Mutating a minibinder against glutathione-dependent dehydroascorbate reductase

The starting design is a 64-residue, four-helix minibinder set against a flowering-plant glutathione-dependent dehydroascorbate reductase. All structures and binding effects here are inferred by computation, not measured.

Target sequence: MENEEVVLLDLWASPFGMRAKIALAEKGVNYEHKEEDLSNKSDLLLKTNPVHKQIPVLVHNGKPVCESLIAVQYIDEIWPHKPLLPLDPYQRATARFWADFVDNKIYSARNRKIWASKGEEHEAAKKELIDSLKLLEGELGIKAYFGGEHLGYVDVVLIPIYSWFYTYEKCGDFSF

Starting design: MLTPEEFIEIIKSSKDLPEKLKRHLENSVKALKYFGEFEELLAKLAEFLLEMIKSGEYEEFFKR

Binder helix 1 rests on target Y162, F165 and Y166. Helix 2 runs from target L133 and E137 past Y145 to A25 and E26. Helix 3 stretches from target M18 across S163 to C171, and helix 4 reaches target R112 and W115. Mutations always refer to the binder.

1. I11L/L50Y comes out ahead of the starting design in the prediction and becomes the current lead. Binder L11 keeps target F165 and adds Y166. In helix 3, the larger tyrosine retains target Y166 and K170 and extends to C171. Fuller coverage of this patch may outweigh some packing lost elsewhere, though neither mutation is tested alone.

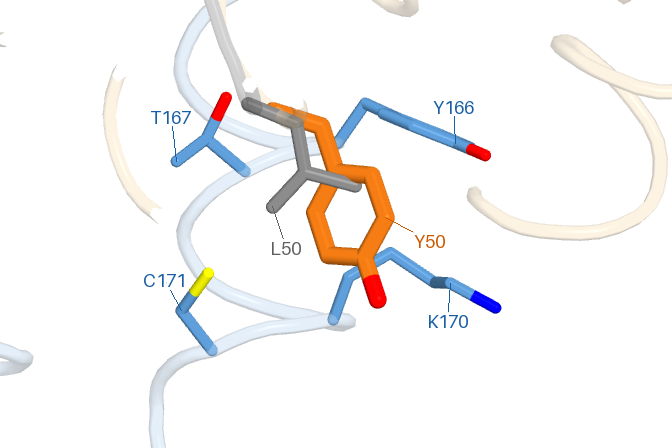
L50Y beside target Y166, K170 and C171, with the old side chain gray, the new one orange and target residues blue. Each close-up shows one of several predicted models, with close polar atoms joined by dashes; only those that persist from model to model count as bonds in the text.

2. D16E/K20R leaves computed binding about level, and the current lead stays. In the loop after helix 1, E16 escapes the like charge of target E169 and reaches S175 and F176, but the salt bridge to target K126 goes. Binder R20 adds a hydrogen bond to the target G141 backbone. Gains and losses may cancel.

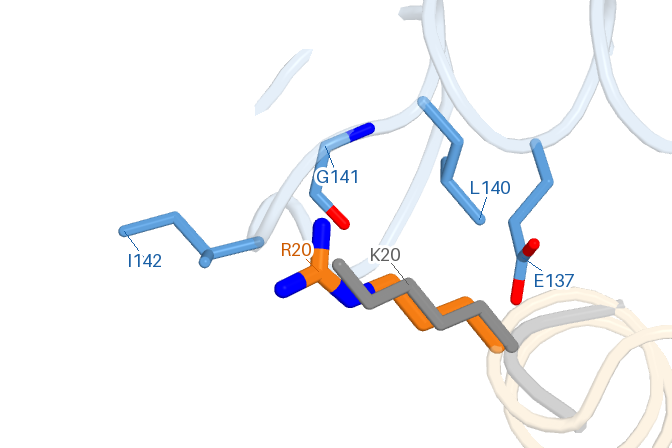
K20R with target E137, G141 and I142.

3. S14H/L25V/A46D/F62R is far inferior to the current lead by the score. Binder A46 fits against target S163 and Y166, whereas aspartate only hydrogen-bonds to Y166. Near the C-terminus, arginine gives up the phenylalanine's contact with target W164. Binder H14 and V25 keep their partners, but the pose shifts. Placing charges at nonpolar contacts is a plausible cause.

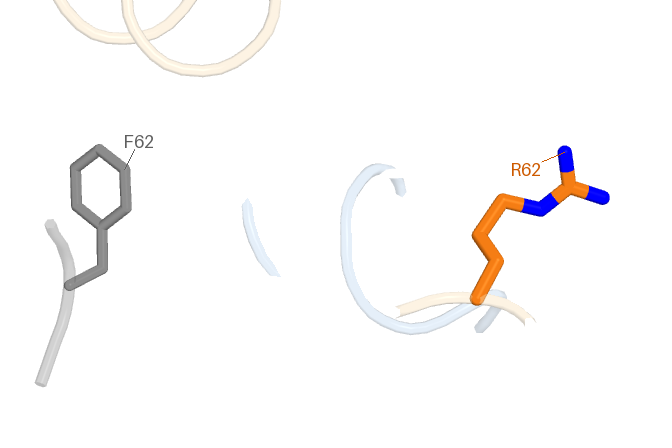
F62R, with the old binder laid onto the new pose and no target residue near enough to draw.

4. K20R/L45I/F61V has little predicted effect and is not kept. Binder R20 adds target I142 and a bond to the G141 backbone, I45 in helix 3 trades target P15 for W12, and V61 still meets target L11. Each position keeps its chemical character, which may explain the tolerance.

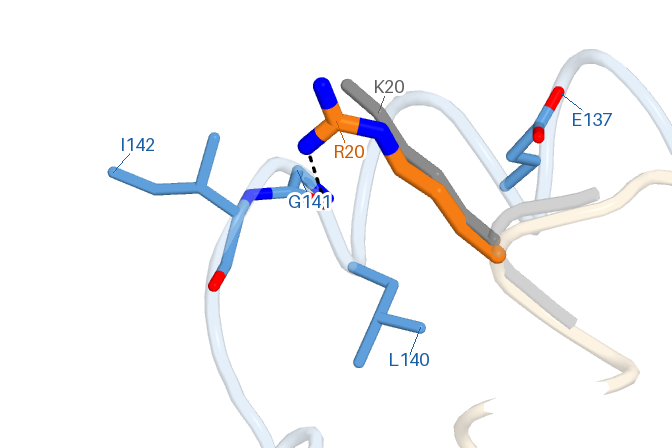
K20R alongside target E137, L140, G141 and I142.

5. With D16E/E19K/L41N/Y50K, computed binding goes down sharply. In helix 3, N41 lets go of target M18 and K50 loses target Y166 and K170. Binder E16 lacks the salt bridge to target K126 and sits near the like-charged E169. The pose shifts, and binder L2 and F7 also leave target Y166, suggesting a broad loss of nonpolar packing.

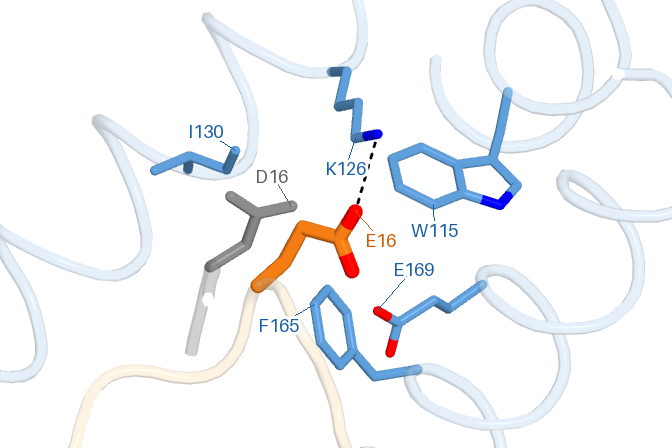
D16E with target K126, I130, F165 and E169.

6. L2Y/S14R/F38L/L41V comes out far behind in the prediction. Binder Y2 gains hydrogen bonds to target Y166 and K170, and R14 forms a salt bridge with target E169. In helix 3, V41 keeps target M18, but position 38 exchanges target M18, K21, I22 and A25 for I159. The new polar bonds apparently fail to offset the altered packing.

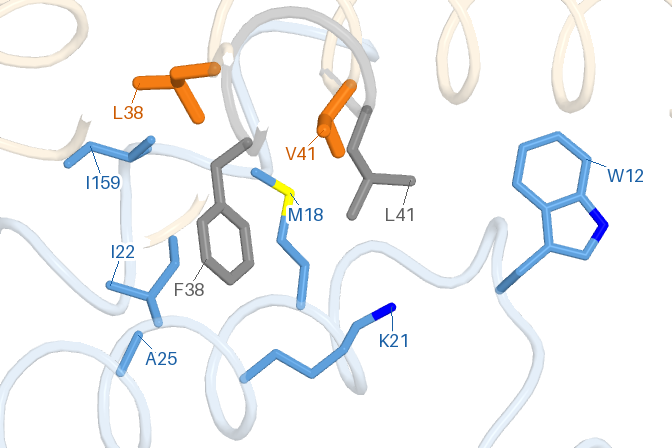
F38L/L41V among target M18, K21, I22, A25 and I159.

7. R23E/Y50Q is predicted to diminish binding greatly. Neither residue at position 23 in helix 2 holds a lasting target contact, although the charge reversal could still matter. Binder Q50 keeps target C171 but loses Y166 and K170, and binder S14 moves from target E169 to F176. The missing aromatic ring is a likely contributor.

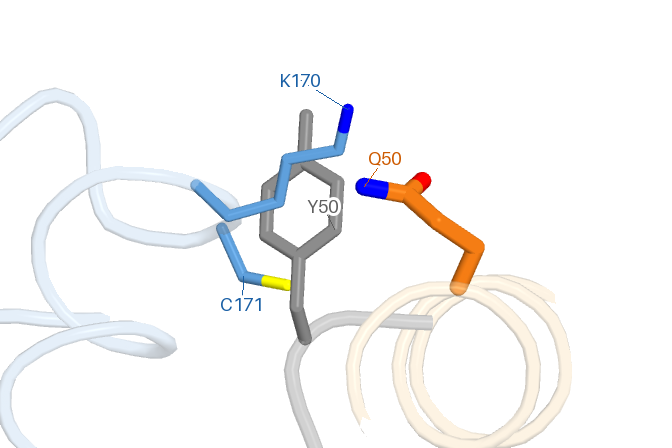
Y50Q near target K170 and C171, with the old binder laid onto the new pose.

8. The predicted effect of L2M/S28A/F35Q/Y50E is strongly negative. Binder M2 and A28 retain their partners, but Q35, at the end of helix 2, releases target A25 and L151. Binder E50 hydrogen-bonds to target Y166 and pairs with the charge of K170 while losing C171. Even with these bonds, polar side chains seem poor substitutes for the two rings.

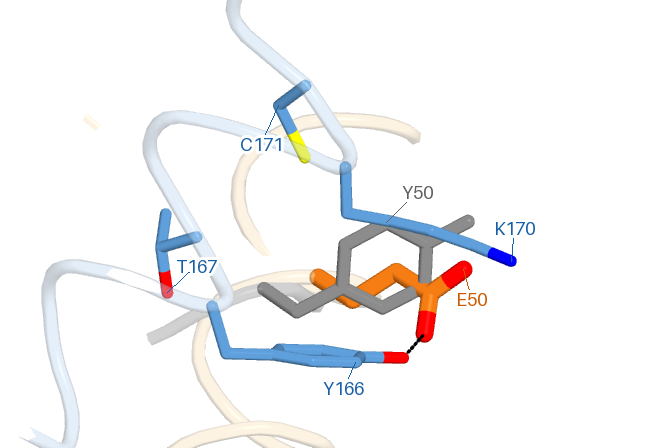
Y50E with target Y166, T167, K170 and C171.

9. A31L/F35K/F38V/R64L is inferior by the score. Binder L31 keeps target Y145 and L151, while the other mutated positions disengage. Target A25 and L151 lose the ring at 35, target M18, K21, I22 and A25 lose the ring at 38, and target Q54 loses its hydrogen bond to the binder's tail. Thinner packing where helices 2 and 3 meet probably contributes.

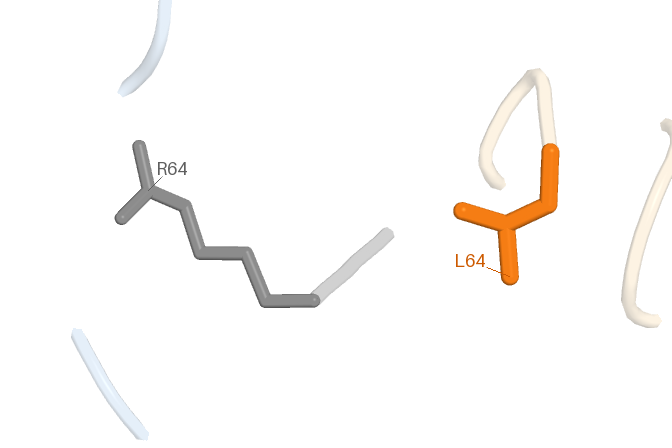
R64L, with the old binder overlaid on the new pose and no target residue within drawing range.

10. For H24V/L42Y/L45N, computed binding goes down steeply. This candidate cannot be placed reliably on the target, so its contacts are unknown. In the current lead, H24 lies against target L140 and F146 and hydrogen-bonds to D155 and Y162, bonds a valine side chain cannot make. Binder L42 and L45 cover largely nonpolar surface around target M18 and P15, which may not suit a bulky tyrosine or polar asparagine.

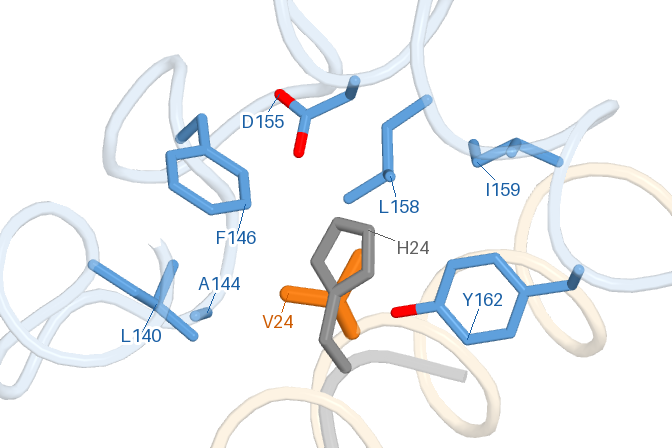
H24V among target L140, F146, D155 and Y162.

11. I10N/K20D/Y50E falls far behind the current lead in the prediction. In helix 1, N10 leaves target Y166 and only grazes E169. Binder D20 puts a negative charge beside target E137, where lysine is complementary, and binder E50 retains only target C171. Repulsion and the uncovering of target Y166 could both contribute.

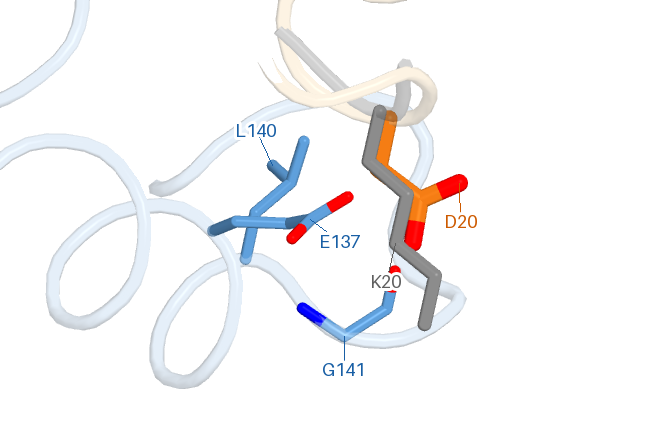
K20D beside target E137, L140 and G141.

12. F7Y/L21F/H24N is predicted to diminish binding. Binder Y7 trades packing against target Y162 and S163 for a bond to the Y162 backbone. In helix 2, F21 spreads onto target L136 and F146, while N24 keeps the hydrogen bond to target Y162 but loses D155 and F146. Extra bulk at 21 does not appear to compensate.

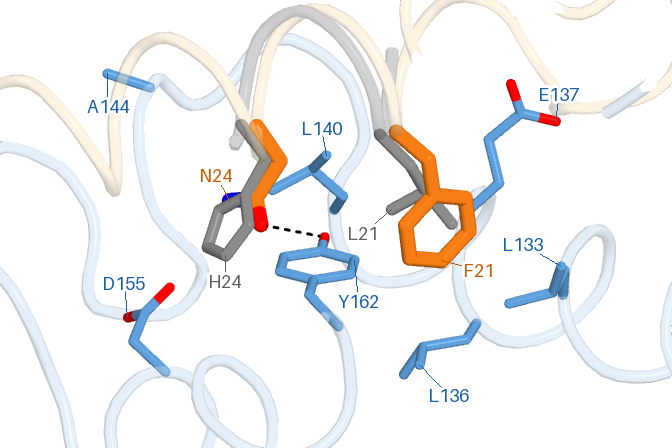
H24N/L21F with target L133, L136, L140, D155 and Y162.

13. D16E/F35Y/F38L/L49Q is superior by the score and becomes the current lead. Binder Q49 keeps the leucine's packing and adds hydrogen bonds to target S163 and the W164 backbone. Binder Y35 stays on target A25 and bonds to E26, while binder E16 retains the salt bridge to target K126. The smaller L38 holds target K21 and I22, unlike in candidate 6. Adding polar bonds while preserving packing may explain the gain, but no mutation is isolated.

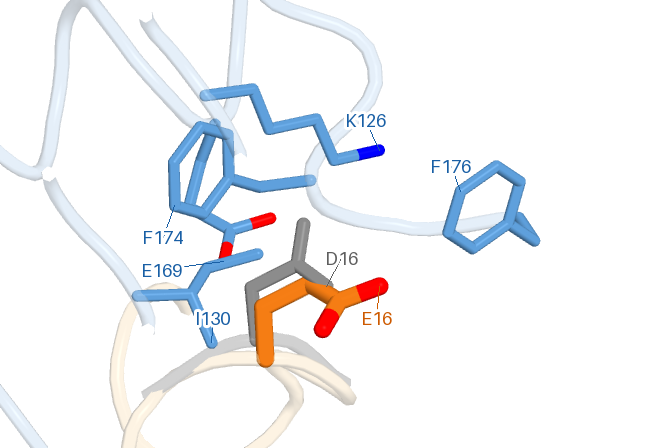
D16E with target K126, I130, F174 and F176.

14. The predicted effect of F7W/E19R/L21M/Q49M is negative. Binder W7 loses target S163, R19 keeps its backbone bond to target E137, and M21 adds target L136. Binder M49 still touches target S163 and W164 and gains P15, but lacks the glutamine's hydrogen bonds. This fits a preference for an amide there, without proving it.

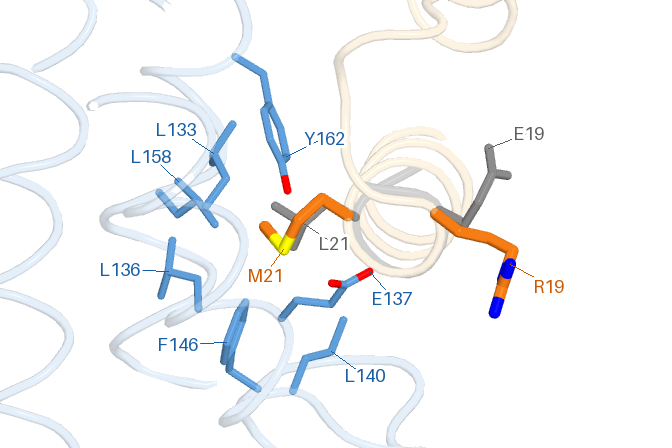
L21M/E19R near target L133, L136 and E137.

15. Y58F/E59D roughly ties with the current lead in the prediction and is not carried forward. In helix 4, F58 keeps target W164 and adds W115, and the shorter D59 preserves the salt bridge to target R112. A ring followed by an acid seems to serve in either form.

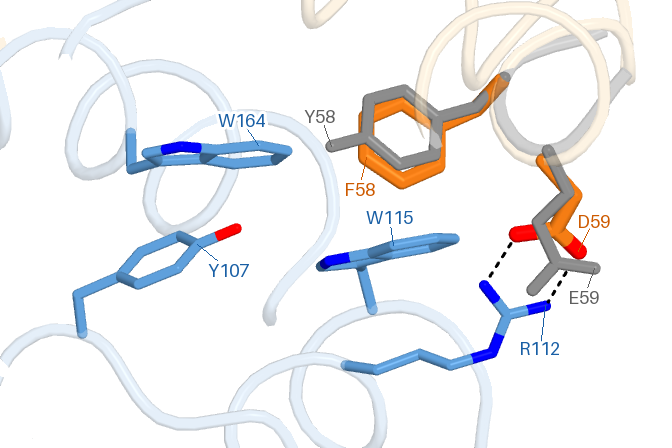
Y58F/E59D with target R112, W115 and W164.

16. S28F/A31V/A46G is predicted to boost binding and becomes the current lead. In helix 2, F28 extends from target I159 to Y162, while V31 keeps target Y145 but loses L151. In helix 3, G46 gives up packing against target S163 and Y166 and makes a backbone hydrogen bond to T167. The ring may fill nonpolar space while glycine lets the helix settle closer, though their shares cannot be separated.

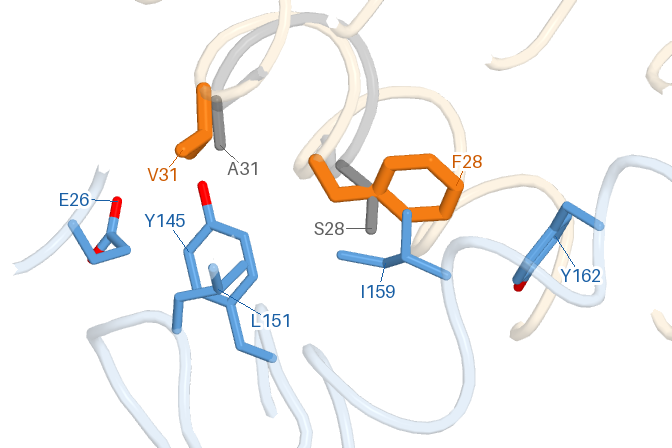
S28F/A31V with target Y145, L151, I159 and Y162.

Candidate 16 is the best design overall, far ahead of the start in predicted binding and with a confidently modelled interface. It carries I11L/L50Y, D16E/F35Y/F38L/L49Q and S28F/A31V/A46G.

Final design: MLTPEEFIEILKSSKELPEKLKRHLENFVKVLKYYGELEELLAKLGEFQYEMIKSGEYEEFFKR

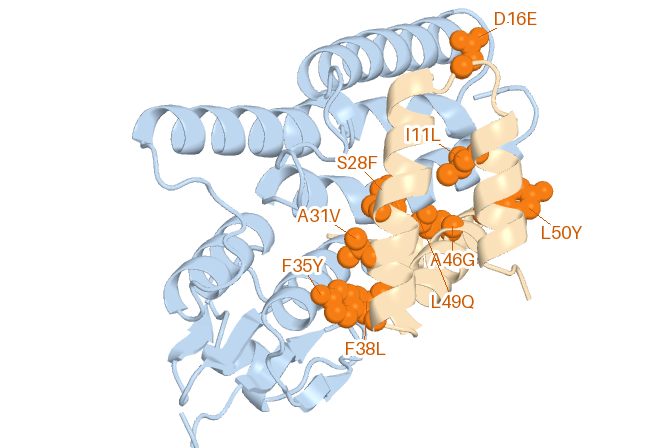
The final complex, with the target pale blue, the binder pale orange and side chains that differ from the start as orange spheres.

The predictions favor nonpolar cover over target I159, Y162, F165 and Y166, supplied by binder F7, I10, L11 and F28, with Y50 against target K170 and C171. They favor leucines at binder 41, 42 and 45 over target W12, A13 and M18. Polar groups do best where they both pack and hydrogen-bond: binder H24 with target D155 and Y162, binder Y35 with target E26, and binder Q49 with target S163, W164 and T167. Position 46 suits a very small residue, while 20, 58, 59 and 61 tolerate conservative changes.

The predictions disfavor lysine, glutamine or glutamate at 50, loss of the ring at 35, replacement of H24, acids at 20 or 46, and asparagine at the nonpolar positions 10, 41 and 45. Every candidate combines mutations, so each of these preferences remains an inference.